The target was a bacterial ParE-like toxin domain-containing protein.

Target sequence: MTSDTTREFRRRLAALSPDVRAYARRAYARWMRDPWHPSLQFKTIHQTLPIYSVRIGLHWRAIGVKRDDMIVWFWIGSHKHYDQKVEQLRRTQ

Starting nanobody (VHH), numbered sequentially along the chain: QVQLVETGGGLVQPGGSLRLSCTASGFPFSFFTMTWYRQAPGKQRELVAVIFGDDGSTNYTDSVRGRFTISRDNTKNMVYLQMNSLKPEDTAVYYCNVDSLGSWGQGTQVTVSS

Folding the sequences together gives this model.
């Protein structure tokens, strides 16, 4: 499974603290070796669209959409903002 | 399955107008930047207009600025390109695209001729 990122994702990531960016790099390295590693909590979050989330450190998550054998990461944020984003995504058809 | 379907092309006289539509499915549309490209015979595909997913801002290649308007309807998963003051050099196949997902449809032909 491969991955790519959107402009929106990269802009959000660049706005986060250096510590969070380091957490994201470590999570990405682990995901590349084993996307299904339990610590990542890599899982679907939408009933019909192939939208996934992954855990980044204790307090952060990223969201991506799967196309073929590739995940395109389009959002990253704190777990508090994540709950709001998941609700917004579930209203998307 | 990411799908993008372009419609609205046709034959039009110089100075005329057309509105292109793009129907999108298979991804969370409102979160993604959408673009229009065009390809004239014998030329490389070129960017025409972009509408950004995060703030809805737009940008245009210089040759269409002031004449073309990109817009979107997130409730219908649609992207539009309103083309006014059309010129023969606008003749091309027009494609909508979500760059990060890499899908292309068949496009819609726009021909500007007297």
């Amino acid at each position: 499974m491969t991955s790519d990122t959107t402009r929106e994702f990269r802009r959000r990531l660049a706005a986060l603290s250096p510590d969070v960016r380091a957490y994201a790099r470590r999570a990405y390295a682990r995901w590349m070796r084993d996307p299904w590693h339990p610590s990542l909590q890599f899982k679907t979050i939408h009933q019909t669209l192939p939208i996934y989330s992954v855990r980044i450190g204790l307090h952060w998550r990223a969201i991506g959409v799967k196309r073929d054998d590739m995940i395109v990461w389009f959002w990253i944020g704190s777990h508090k903002h994540y709950d709001q984003k998941v609700e917004q995504l579930r209203r998307t058809q | 399955q990411v799908q993008l379907v372009e419609t609205g092309g046709g034959l039009v006289q110089p100075g005329g107008s057309l509105r292109l539509s793009c129907t999108a499915s298979g991804f969370p549309f409102s979160f993604f930047t959408m673009t229009w490209y065009r390809q004239a015979p014998g030329k490389q595909r070129e960017l025409v207009a972009v509408i950004f997913g995060d703030d809805g801002s737009t940008n245009y290649t210089d040759s269409v600025r002031g004449r073309f308007t990109i817009s979107r309807d997130n409730t219908k998963n649609m992207v539009y390109l309103q083309m006014n003051s059309l010129k023969p050099e606008d003749t091309a196949v027009y494609y909508c695209n979500v760059d990060s997902l890499g899908s292309w449809g068949q496009g819609t032909q726009v021909t500007v001729s007297s």

All structures were computed, and each effect on binding was judged from a prediction model's assessment of the interface rather than measured.

The first step combined p.Phe52Ile in CDR2 with p.Ser103Thr in CDR3, and predicted affinity stayed about level with the starting design. Phe52 had rested against target Arg7, whereas the smaller isoleucine only grazed target Glu8 and Arg11. Threonine, which shares serine's hydroxyl, preserved the hydrogen bond to target Arg67. The aromatic contact seemed dispensable in this setting, and the starting nanobody remained the working design.

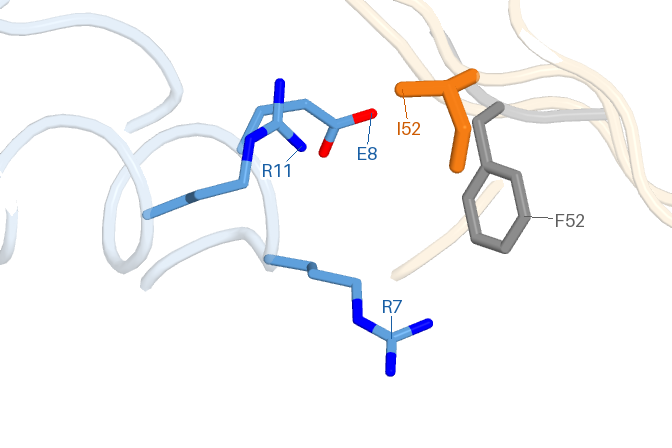
The p.Phe52Ile site with target Arg7, Glu8 and Arg11, showing the old side chain in gray, the new one in orange and target residues in blue. Each close-up shows one of several predicted models, with close polar atoms joined by dashes; a bond that most other predictions lack is treated as absent in the text.

The substitutions p.Pro28Ile in CDR1 and p.Asp54Glu in CDR2 were together predicted to impair binding. Pro28 had lain on a hydrophobic patch of target Ile51, Val65 and Phe74, while Asp54 had touched target Glu8 and formed a salt bridge with target Arg11. The variant could not be placed reliably, so neither change could be singled out.

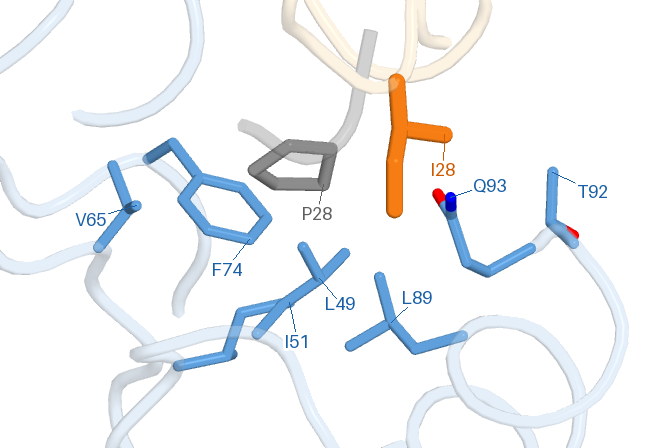
The p.Pro28Ile site with target residues including Ile51, Val65 and Phe74.

For p.Pro28Asn alone, the computed binding call was a large loss. Again no dependable pose emerged. Exchanging a rigid, nonpolar ring for a polar amide plausibly both loosened CDR1 and matched the target's hydrophobic patch poorly.

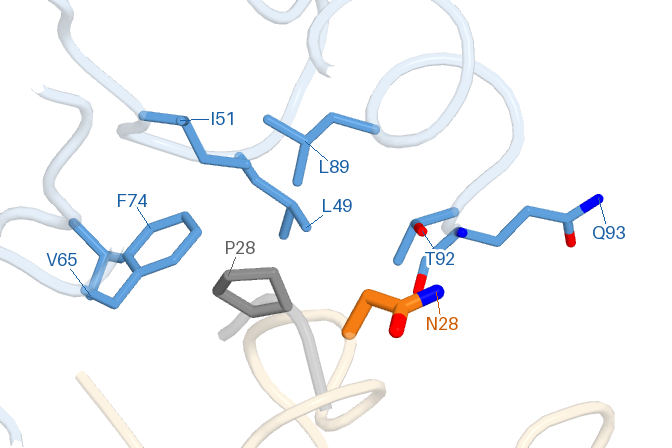
The p.Pro28Asn variant laid onto the earlier design's pose, near target Ile51, Val65 and Phe74.

The p.Asp54Tyr mutant looked essentially neutral in the model and was not retained. Tyrosine gave up the salt bridge but lay against target Glu8 and Arg11, with a backbone hydrogen bond to Glu8. Binder Asp99 and Ser100 also gained contacts along target Thr5 to Arg7. Either the charge at position 54 mattered little, or these additions offset its removal.

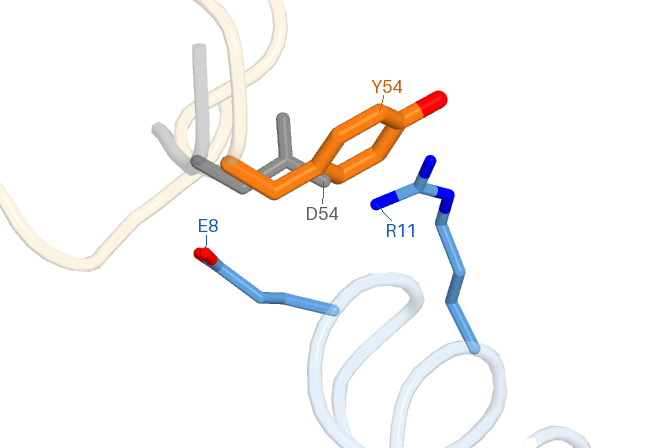
The p.Asp54Tyr site with target Glu8 and Arg11.

Versus the working design, p.Ser30Gly with p.Asp54Ile was predicted to bind far worse. Binder Ser30 had made no steady target contact, and the variant gave no trustworthy pose to inspect. Glycine may have made CDR1 too flexible, or the branched isoleucine may have strained CDR2. Loss of the Asp54 charge alone was an unlikely cause, since tyrosine had been tolerated.

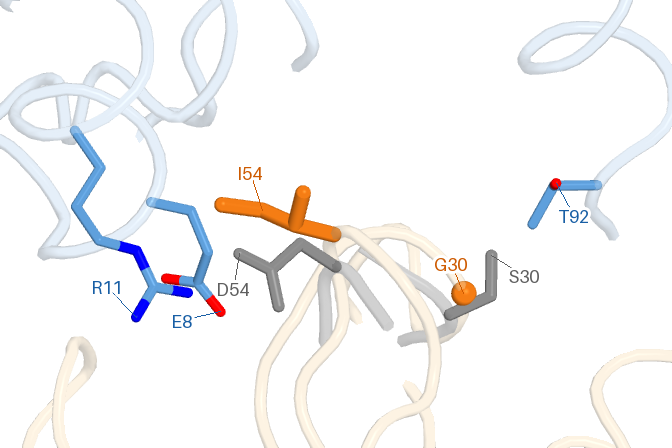
The p.Asp54Ile and p.Ser30Gly sites with target Glu8, Arg11 and Thr92.

The binder with p.Asp54Asn and p.Gly102Ala was a far weaker predicted hit than the working design. Asparagine removed the charge that had paired with target Arg11, and alanine replaced a glycine that had only brushed target Arg67. CDR3 may have needed glycine's backbone freedom, but with the pose uncertain, contacts could not explain the result.

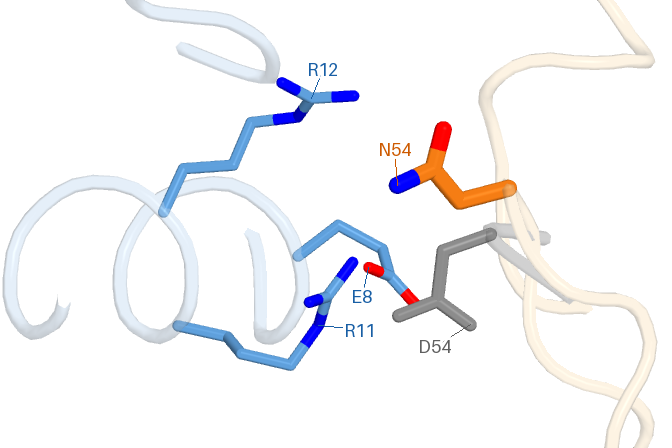
The p.Asp54Asn site with target Glu8, Arg11 and Arg12.

Predicted affinity for p.Ser100Pro in CDR3 showed an improvement over the working design. Serine had touched only target Thr6. Proline kept that contact, added target Val65, Val72 and Phe74, and hydrogen-bonded through its backbone to target Arg67. Its ring probably suited this nonpolar strand surface while stiffening the loop.

The pose also shifted. Binder Pro28 left target Ile51 and Phe74 for Leu49, binder Phe31 exchanged target Gln88 for Ile51, and the backbone of binder Ser30 bonded to target Gln88. The substitution was carried forward.

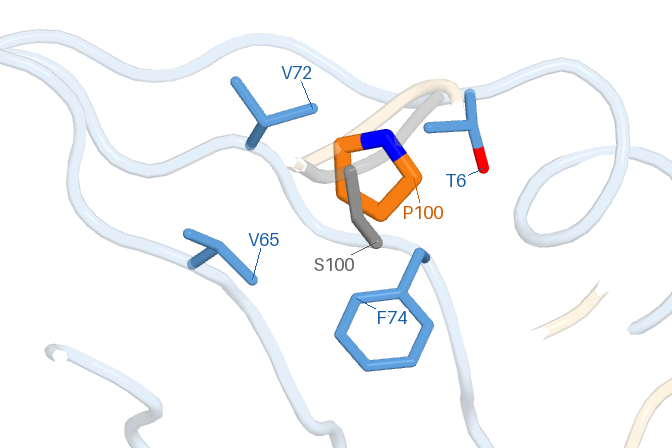
The p.Ser100Pro site, with the old binder laid onto the new pose, beside target Thr6, Val65, Val72 and Phe74.

The next step, p.Ser30Asn with p.Gly53Leu, was expected to weaken binding. Asn30 lost the backbone hydrogen bond to target Gln88. Where Gly53 had made almost no contact, leucine pressed on target Glu8 and Phe74, while binder Phe31, Thr33 and Pro100 each lost an interaction. The bulky leucine may have displaced its neighbors, although its effect was not isolated.

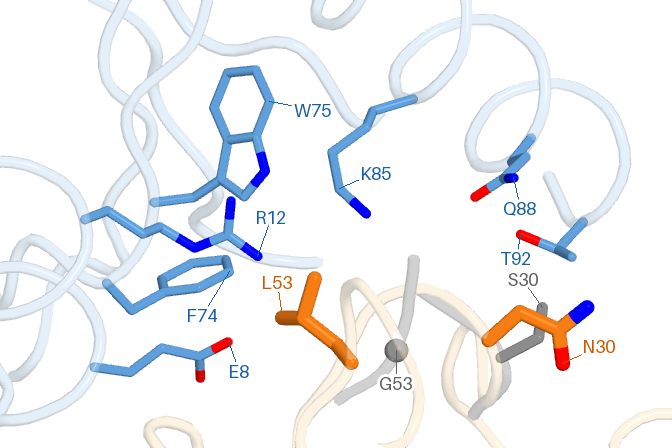
The p.Gly53Leu and p.Ser30Asn sites with target residues including Glu8, Phe74, Lys85 and Gln88.

The computed binding call for p.Gly26Gln with p.Phe31Leu was a large loss. Binder position 26 had little target contact before or after. Phe31, however, had reached target Ile51, Ile63, Phe74, Lys85 and Leu89, and leucine no longer touched either isoleucine. The bond from binder Ser30 to target Gln88 also disappeared. Poorer filling of this hydrophobic site was a likely contributor, though replacing the glycine could also have disturbed the loop.

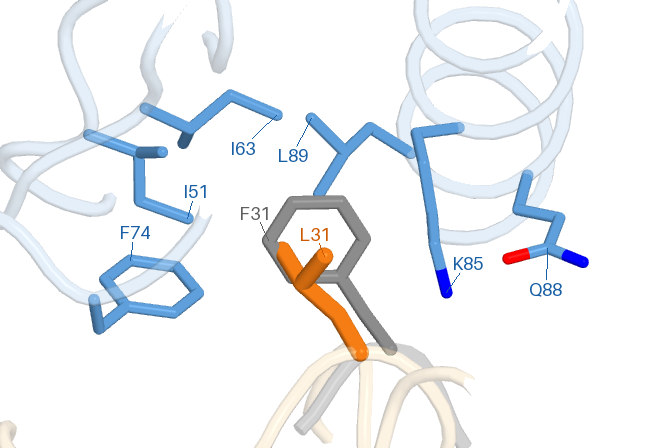
The p.Phe31Leu site with target residues including Ile51, Ile63, Phe74 and Leu89.

The mutant carrying p.Gly53Ala and p.Asp99Glu looked like an improvement in the model. Ala53 was nearly as uninvolved as glycine, just skimming target Lys85. Glu99 kept aspartate's contact with target Thr6 and added a hydrogen bond to the backbone of target Arg7. Its extra methylene plausibly supplied the reach, but the gain could be assigned only to the pair. Both substitutions entered the working design.

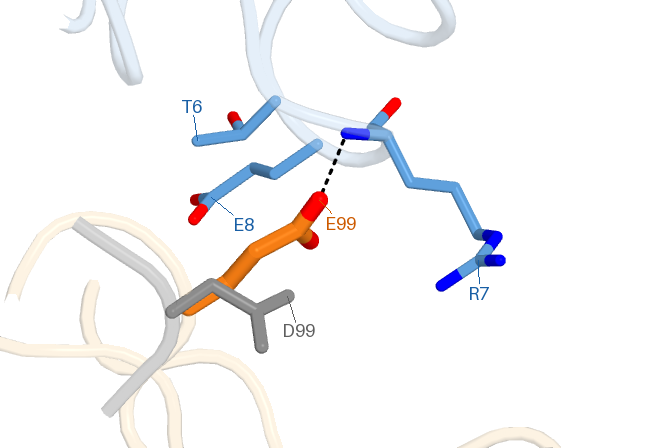
The p.Asp99Glu site with target Thr6, Arg7 and Glu8.

Versus this working design, p.Leu101Phe was predicted to bind about equally well. Both side chains rested on target Val65, suggesting that either hydrophobic shape would serve. Phe101 added a backbone hydrogen bond to target Arg67, but binder Phe31 lost target Ile51, and binder Asp54 approached the like charge of target Glu8. The working design was left unchanged.

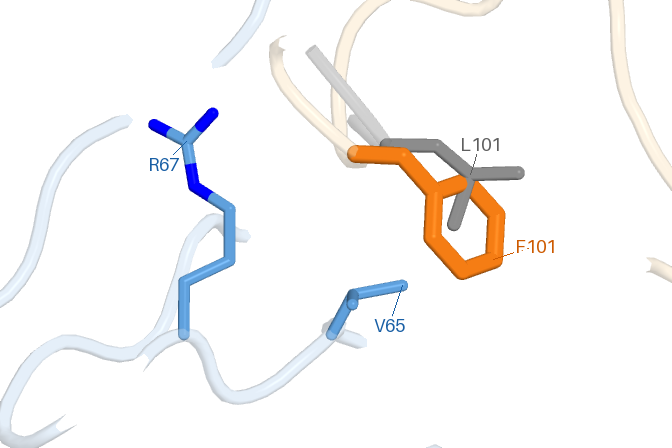
The p.Leu101Phe site with target Val65 and Arg67.

The binder with p.Thr33Ser and p.Pro100Leu was a much weaker predicted hit. Serine preserved threonine's hydrogen bond to target Glu8. Leucine still touched target Thr6, Val72 and Phe74, but lacked proline's contact with target Val65 and its backbone bond to target Arg67. The disturbance extended across CDR1, where Pro28 left target Leu49 and Phe31 left target Ile51 and Ile63.

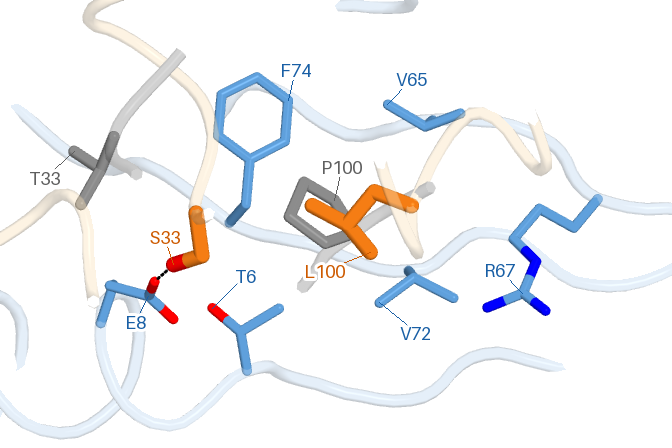
The p.Pro100Leu and p.Thr33Ser sites with target residues including Thr6, Glu8, Val65 and Arg67.

Predicted affinity for p.Pro28Ser with p.Phe31Tyr showed a steep decline from the working design. In a shifted pose, Ser28 lost target Leu49 but hydrogen-bonded to the backbone of target Gln88, Leu89 and Arg91. Tyr31 touched only target Gln88, abandoning the site that phenylalanine had filled, and binder Phe32 lost target Ile51 and Val65. The new polar bonds apparently could not make up for the lost hydrophobic packing.

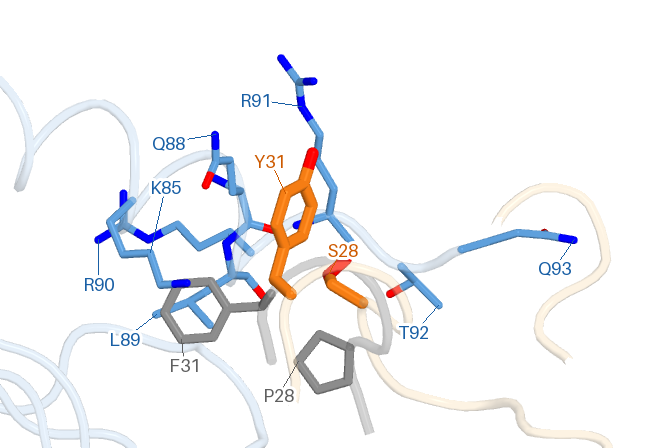
The p.Phe31Tyr and p.Pro28Ser sites with target residues including Lys85, Gln88, Leu89 and Arg91.

On its own, p.Pro100Leu was predicted to impair binding. The contact with target Val65 and the bond to target Arg67 were again lost, as were the same CDR1 contacts. Hydrophobicity alone therefore seemed insufficient at position 100, where proline's compact shape and constrained backbone probably mattered. The decline was smaller than when p.Thr33Ser accompanied it, suggesting that serine had added a cost despite keeping its hydrogen bond.

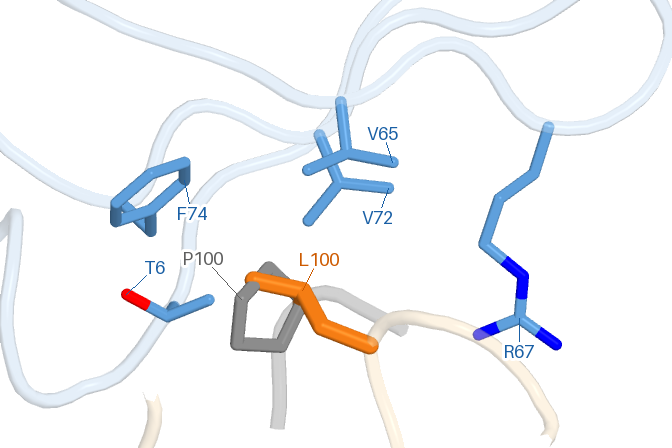
The p.Pro100Leu site with target Thr6, Val65, Arg67, Val72 and Phe74.

The computed binding call for p.Thr33Glu with p.Leu101Phe was a gain. Thr33 had bonded only to target Glu8. Glutamate lay along target Arg7 and hydrogen-bonded to target Thr6 and the backbone of Arg7 and Glu8, apparently outweighing its proximity to the negative Glu8 side chain. Phe101 reached target Leu49 as well as Val65. Binder Phe52 and Ala53 engaged target Arg7 and Glu8, respectively, while binder Phe31 traded target Ile51, Ile63 and Phe74 for Gln88.

Because p.Leu101Phe alone had been neutral, glutamate probably drove the gain, at least with Phe101 present. Both substitutions were carried forward.

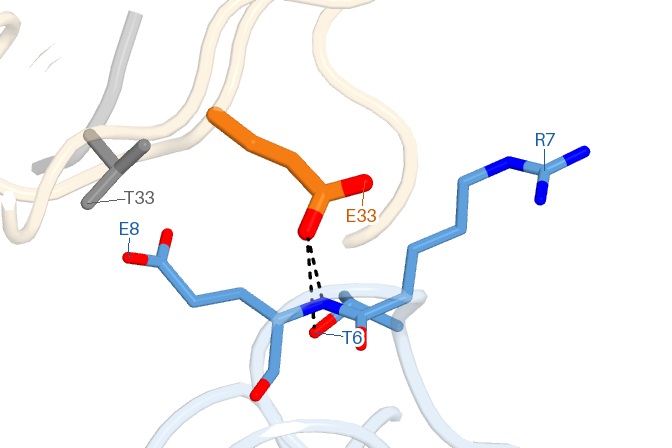
The p.Thr33Glu site with target Thr6, Arg7 and Glu8.

The mutant combining the reversion p.Glu33Thr with p.Gly102Asp looked like a major setback in the model. Thr33 regained its bond to target Glu8 but gave up glutamate's wider network, and the contacts newly made by binder Phe52 and Ala53 vanished. Asp102 formed a salt bridge with target Arg67, which evidently did not compensate. The size of the loss hinted that replacing Gly102 carried its own penalty.

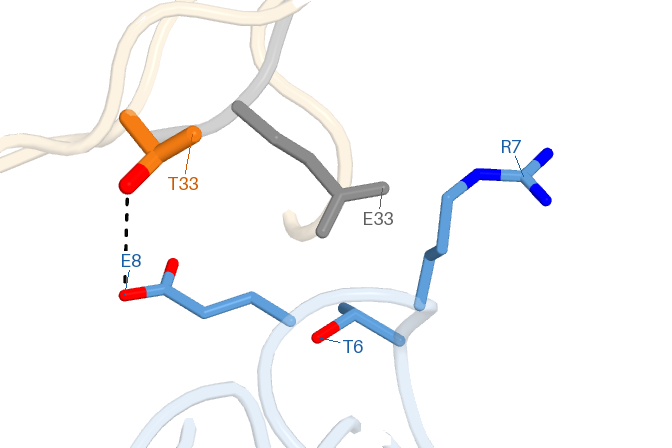
The p.Glu33Thr site with target Thr6, Arg7 and Glu8.

Versus the working design, p.Pro28Leu was predicted to bind worse. Proline had contacted target Leu49 and Leu89, whereas leucine met only target Thr92. Since nonpolar and polar replacements had both fared poorly, the shape or rigidity of the ring was probably what counted.

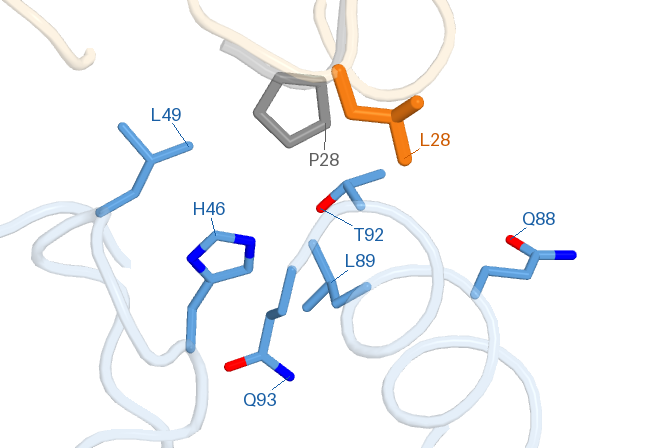
The p.Pro28Leu site with target residues including Leu49, Leu89 and Thr92.

The best design overall carried p.Thr33Glu, p.Gly53Ala, p.Asp99Glu, p.Ser100Pro and p.Leu101Phe. It had a confidently modelled interface and was predicted to bind far better than the starting nanobody.

Final sequence: QVQLVETGGGLVQPGGSLRLSCTASGFPFSFFEMTWYRQAPGKQRELVAVIFADDGSTNYTDSVRGRFTISRDNTKNMVYLQMNSLKPEDTAVYYCNVEPFGSWGQGTQVTVSS

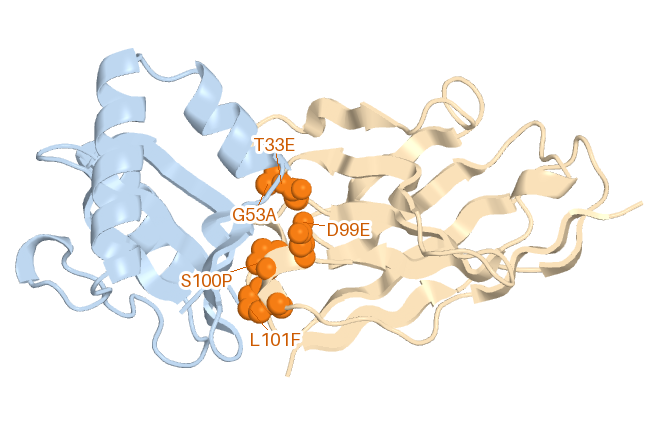
The final complex, with the target in pale blue, the binder in pale orange and side chains that differ from the start as orange spheres.

Taken together, the predictions favored a binder that covered the target's hydrophobic surface with rigid and aromatic side chains. Binder Pro100 sat on target Thr6, Val65 and Val72 with its backbone bonded to target Arg67, and binder Phe32 covered target Val65 and Phe74. Binder Pro28 met target Leu49 and Leu89, while binder Phe31 lay along the target helix bearing Lys85, Gln88 and Leu89. Position 101 accepted leucine or phenylalanine.

At the polar target segment from Thr6 to Glu8, the predictions favored a long hydrogen-bond acceptor, binder Glu33, that could reach the backbone. Ala53 and Glu99 were favored as a pair. Binder Phe52, Asp54 and Asp55 engaged target Arg7, Arg12 and Arg11, respectively, although the first two had each tolerated a replacement in the starting design.

The predictions argued against replacing Pro28 or Pro100. Changes at binder Ser30, Phe31 or Gly102, and a bulky residue at position 53, were also disfavored, though only on the evidence of paired substitutions. An added salt bridge or hydrogen bond was not enough where established packing or the Glu33 network was lost.